The surface our binder covers begins on a helix of aromatic and charged residues, runs through a loop rich in aspartate and proline, and ends on another helix bearing a tryptophan. It belongs to region 4 of sigma-70 from Actinomycetes.

Here is the target: MREPHDDLKARADEFADAFENYDPMPGDQDAPLPPTMAVRLAAWRRDTAEKELAEAVRAAREQSVSWREVGEAIGTSGEAARQRYGASS

And here is our starting design, a 90-residue helical minibinder: SDEEELKKLLKDLPSRTLRFIEFLKEAKKVEKPDEAEKELVRLAAAFVKSVAKNYMKKEGYYKNHPEVAEIALLVVDVYLNRVKKKVLSN

All the structures and binding outcomes that follow are computed, and none has been measured.

## Trial 1: D2Y and E37I

Binder Asp2 hydrogen-bonds to target His5, while binder Glu37 lies against target Trp44 and hydrogen-bonds to it. In this variant, predicted recognition of the target is far poorer. No reliable binding geometry emerges, so we can only suspect the lost hydrogen bonds. The start remains our working design, which changes only when a variant beats it.

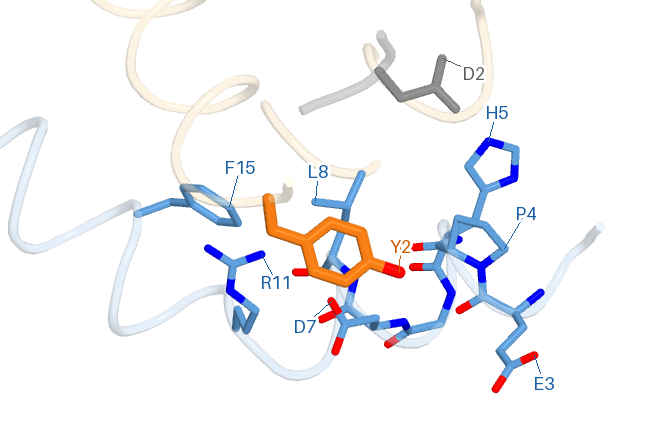
D2Y overlaid on the earlier pose near target His5 and Leu8, with the old side chain gray, the new one orange and target residues blue. Each close-up shows one of several predicted models, with close polar atoms joined by dashes; the text counts only contacts that most of the models share.

## Trial 2: R19K, A44L and Y79L

Binder Arg19 forms a salt bridge with target Asp30, Ala44 grazes target Met37, and Tyr79 rests on target Phe19 and Glu20. Owing to these mutations, the modelled complex weakens sharply. The binder cannot be placed with confidence, and we cannot separate their effects.

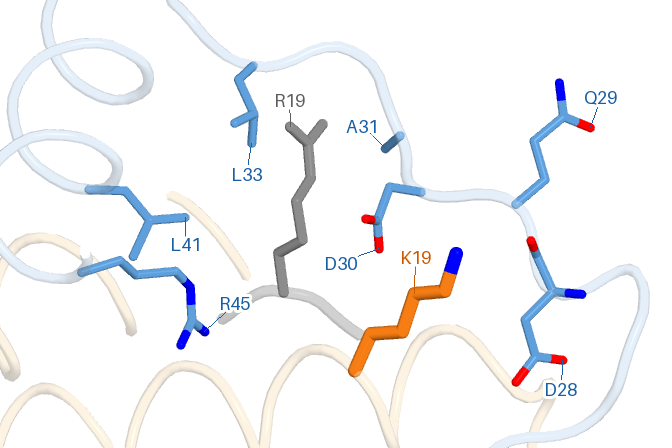
R19K overlaid on the earlier pose, near target Asp30, Leu33 and Arg45.

## Trial 3: R19T, F20P and E37A

Alongside binder Arg19 and Glu37, this changes Phe20, which touches target Leu33, Met37 and Leu41. The mutations leave us a far weaker predicted binder, with no dependable pose. As in trial 1, losing Glu37 may contribute.

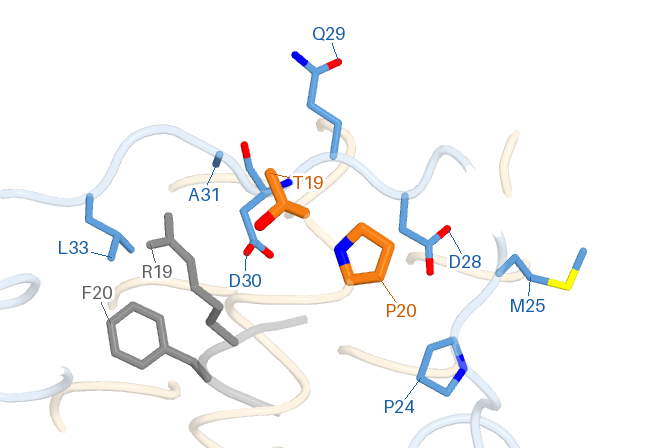
R19T and F20P overlaid on the earlier pose, near target Asp30 and Leu33.

## Trial 4: P14A and R16Q

In the binder's first helix, Pro14 sits against target Phe19 and Tyr22, and Arg16 shares a backbone hydrogen bond with target Ala31. In this variant, predicted recognition is better, and it becomes the working design. Both new residues keep those contacts, and binder Lys11 now reaches target Tyr22. Alanine may suit the helix better than proline, though neither mutation is tested alone.

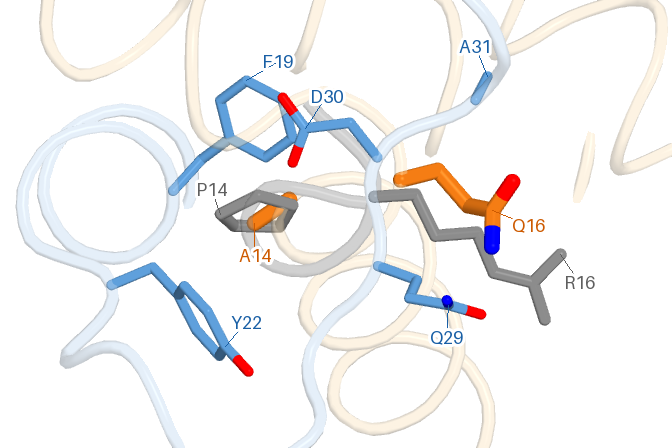
R16Q and P14A, with target Phe19, Tyr22 and Ala31.

## Trial 5: F23V, L74E and R82F

Binder Phe23 lies against target Leu41 and Trp44, Leu74 meets target Lys9 and Ala12, and Arg82 pairs with target Asp13 and Asp17. With these mutations, the computed complex weakens greatly and has no trustworthy geometry. Lost aromatic packing or lost salt bridges could be responsible.

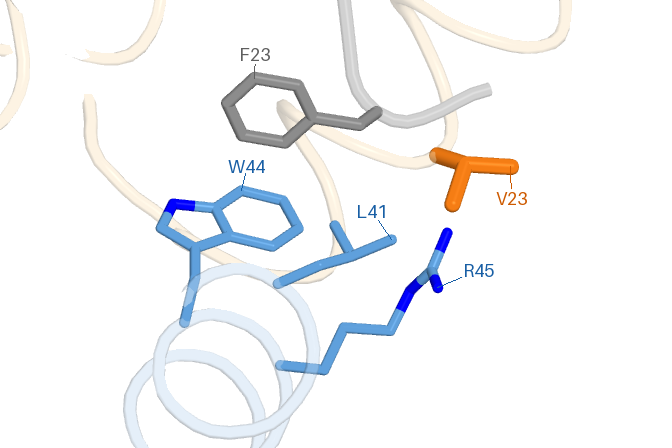
F23V overlaid on the earlier pose, beside target Leu41, Trp44 and Arg45.

## Trial 6: R19T

Binder Arg19 pairs with target Asp30 and stretches across target Leu33 and Leu41. R19T alone leaves us a stronger predicted binder, and we carry it forward. Threonine keeps the backbone hydrogen bond to target Asp30 and trades the salt bridge for another hydrogen bond. A short hydroxyl side chain probably fits this loop better, suggesting that trial 3 suffers from its other mutations.

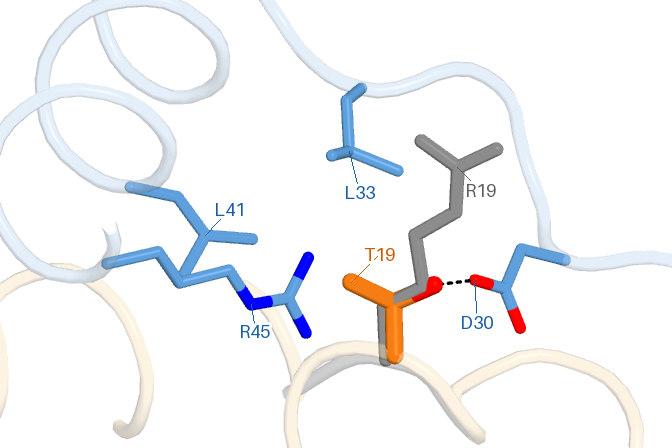
R19T, with target Asp30, Leu33 and Leu41.

## Trial 7: D2E and F20P

Binder Asp2 hydrogen-bonds to target His5, and Phe20 contacts target Leu33 and Met37. In this variant, predicted recognition is about the same, so we keep the working design. Both new residues only brush the target, which suggests that the old contacts are dispensable.

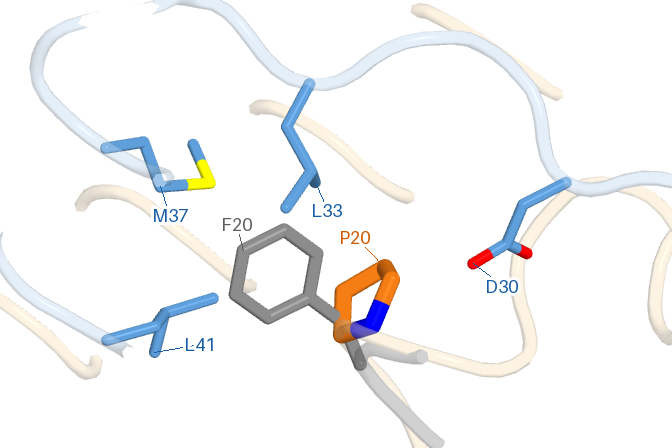
F20P, with target Asp30, Leu33 and Met37.

## Trial 8: I21L, E39Y and V76F

Binder Ile21 and Val76 both touch target Phe19, while Glu39 skims target Arg40. Owing to these mutations, the modelled complex weakens severely, leaving no credible pose. Reshaping the pocket around target Phe19 may be the cause.

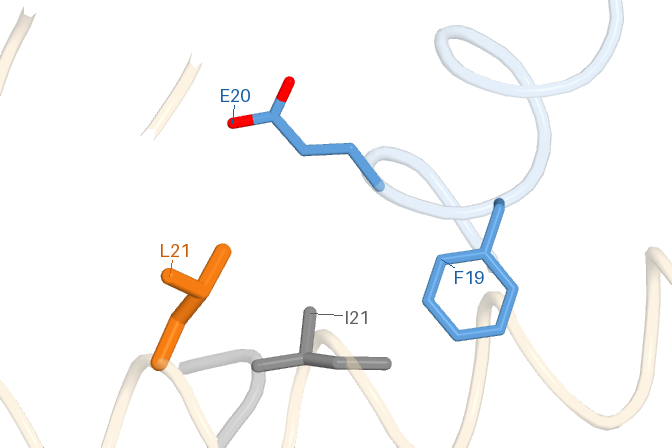
I21L overlaid on the earlier pose, beside target Phe19 and Glu20.

## Trial 9: L13I, Q16R and F20A

Binder Leu13 hardly reaches target Phe19, Gln16 bonds through its backbone to target Ala31, and Phe20 rests on target Leu33 and Met37. The mutations leave us a stronger predicted binder, our new working design. Ile13 settles against target Phe19, the restored Arg16 keeps the backbone bond, and Ala20 makes no lasting contact. Closer packing on target Phe19 may help, but the credit belongs to the set.

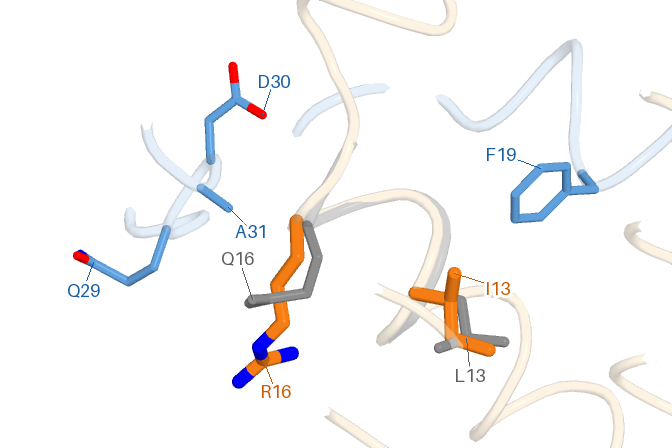
Q16R and L13I, with target Phe19, Asp30 and Ala31.

## Trial 10: L10E, F23Y and L43I

Binder Leu10 lies on target Phe15 and Phe19, Phe23 on target Leu41 and Trp44, and Leu43 on target Met37. In this variant, predicted recognition is far poorer, with no reliable placement. Burying a charge against the target's phenylalanines is a plausible cost, though it is not isolated.

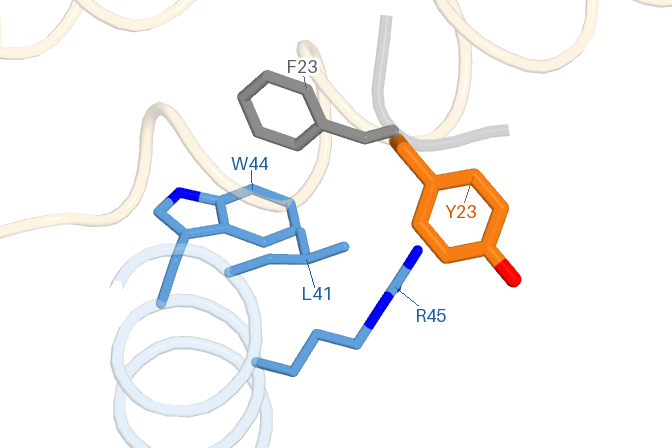
F23Y overlaid on the earlier pose, near target Leu41 and Trp44.

## Trial 11: I13F, E37F and V75W

Binder Ile13 touches target Phe19, Glu37 bonds to target Trp44, and Val75 fits against target Ala12, Phe15 and Ala16. With these mutations, the modelled complex weakens. Phe13 keeps its partner, Phe37 keeps the packing but loses the hydrogen bond, and Trp75 exchanges target Ala16 for Leu8. Neighboring binder Leu74 and Val78 lose contacts, so crowding may add to the cost of the missing bond.

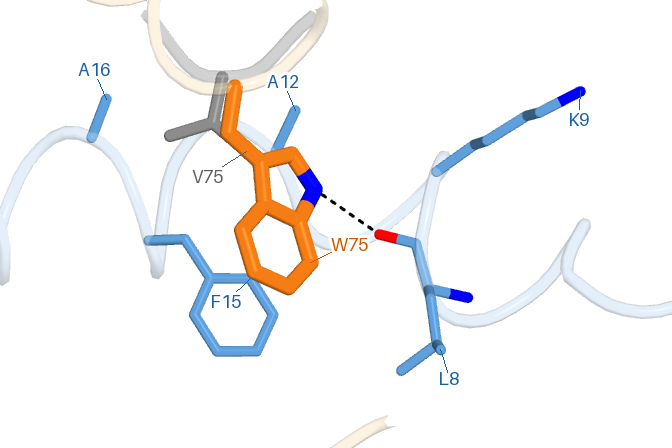
V75W, with target Leu8, Ala12, Phe15 and Ala16.

## Trial 12: L74E

Leu74, in the binder's third helix, leans on target Lys9 and Ala12. L74E leaves us an about equally good predicted binder, and is not carried forward. The glutamate only grazes target Lys9, so this packing seems to matter little, and trial 5 is better explained by its other mutations.

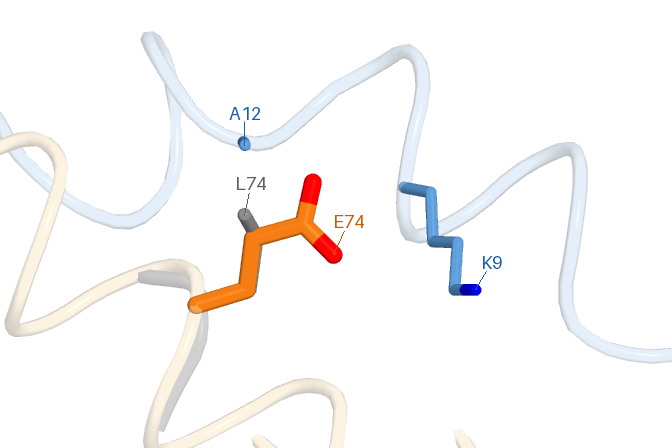
L74E, beside target Lys9 and Ala12.

## Trial 13: S15N, F23Y and R82K

Binder Ser15 meets target Tyr22 and Asp28, Phe23 covers target Leu41 and Trp44, and Arg82 bridges target Asp13 and Asp17. In this variant, predicted recognition is far poorer, and the pose is uncertain. Lysine keeps the charge but may not reproduce arginine's hydrogen bonding, though the other mutations could also contribute.

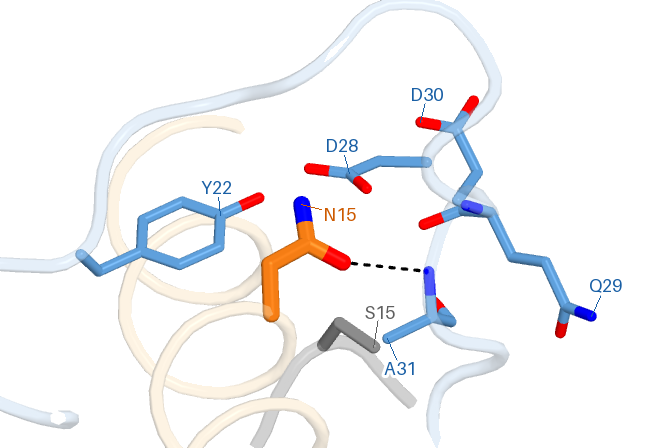
S15N, with target Tyr22 and Asp28.

## Trial 14: E3F, R16Y and Y79I

Binder Glu3 forms a salt bridge with target Arg11, Arg16 bonds to the backbone of target Ala31, and Tyr79 contacts target Phe19 and Glu20. Owing to these mutations, the computed complex weakens greatly, without a convincing arrangement. As in trial 2, losing the ring at binder position 79 is one suspect.

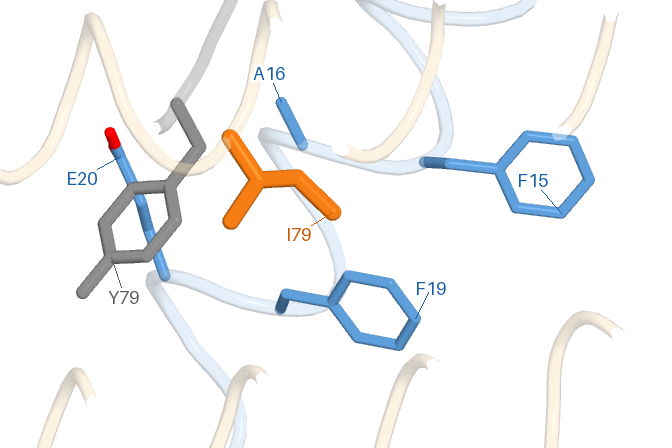
Y79I, with target Phe19 and Glu20.

## Trial 15: R82V

Binder Arg82 makes salt bridges with target Asp13 and Asp17, and a hydrogen bond to the former's backbone. R82V leaves us a far weaker predicted binder, with no dependable pose. Here a single mutation is responsible, probably because valine offers this acidic patch neither charge nor side-chain hydrogen bonds.

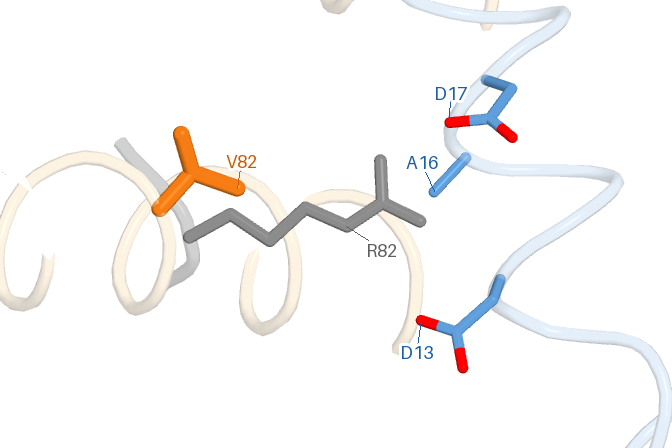
R82V overlaid on the earlier pose, near target Asp13, Ala16 and Asp17.

## Trial 16: F23Y, L40Y and F47Y

Binder Phe23 and Leu40 share target Leu41 and Trp44, while Phe47 lies along the target loop from Ala31 to Pro34. In this variant, predicted recognition is poorer. Tyr23 keeps its partners, Tyr40 loses target Leu41, and Tyr47 trades target Ala31 for Met37 and hydrogen-bonds to the backbone of target Pro32. Hydroxyls may be costly on this greasy surface, but the contacts give no clear explanation.

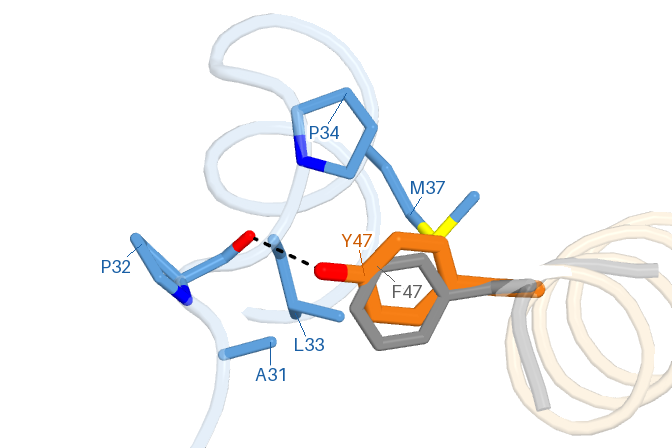
F47Y, with target Pro32, Leu33, Pro34 and Met37.

## What this target wants

The best design comes from trial 9. It differs from the start by L13I, P14A, R19T and F20A, and is predicted to bind far better.

Its sequence is: SDEEELKKLLKDIASRTLTAIEFLKEAKKVEKPDEAEKELVRLAAAFVKSVAKNYMKKEGYYKNHPEVAEIALLVVDVYLNRVKKKVLSN

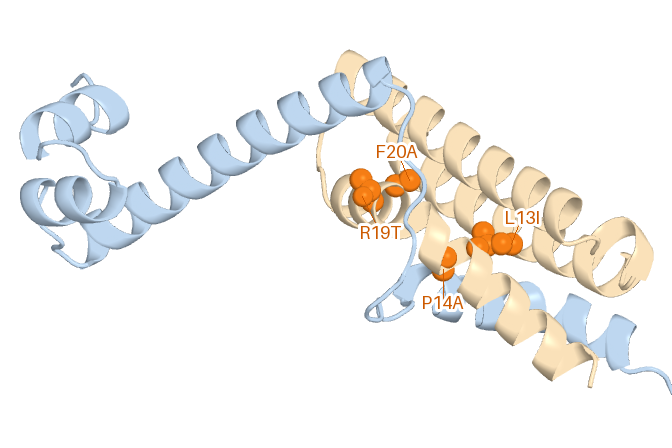
The final complex, with the target pale blue, the binder pale orange and side chains that differ from the start as orange spheres.

The predictions favor a snug, largely hydrophobic cradle around target Phe15 and Phe19, built from binder Leu10, Ile13, Ala14, Ile21, Val75, Val76 and Tyr79. Around target Leu41 and Trp44, they favor nonpolar binder Phe23 and Leu40, with Glu37 accepting a hydrogen bond. Along the target loop, binder Phe47 supplies packing and position 16 a backbone bond. These preferences rest on combined mutations, so they remain tentative.

The clearest predicted preferences are for binder Arg82 against target Asp13 and Asp17, and a small, hydrogen-bonding Thr19 at target Asp30. Binder positions 2, 20 and 74 appear tolerant. The predictions argue against removing Arg82 and, less firmly, against putting charge or extra bulk in the cradle, or tyrosines together at binder positions 23, 40 and 47.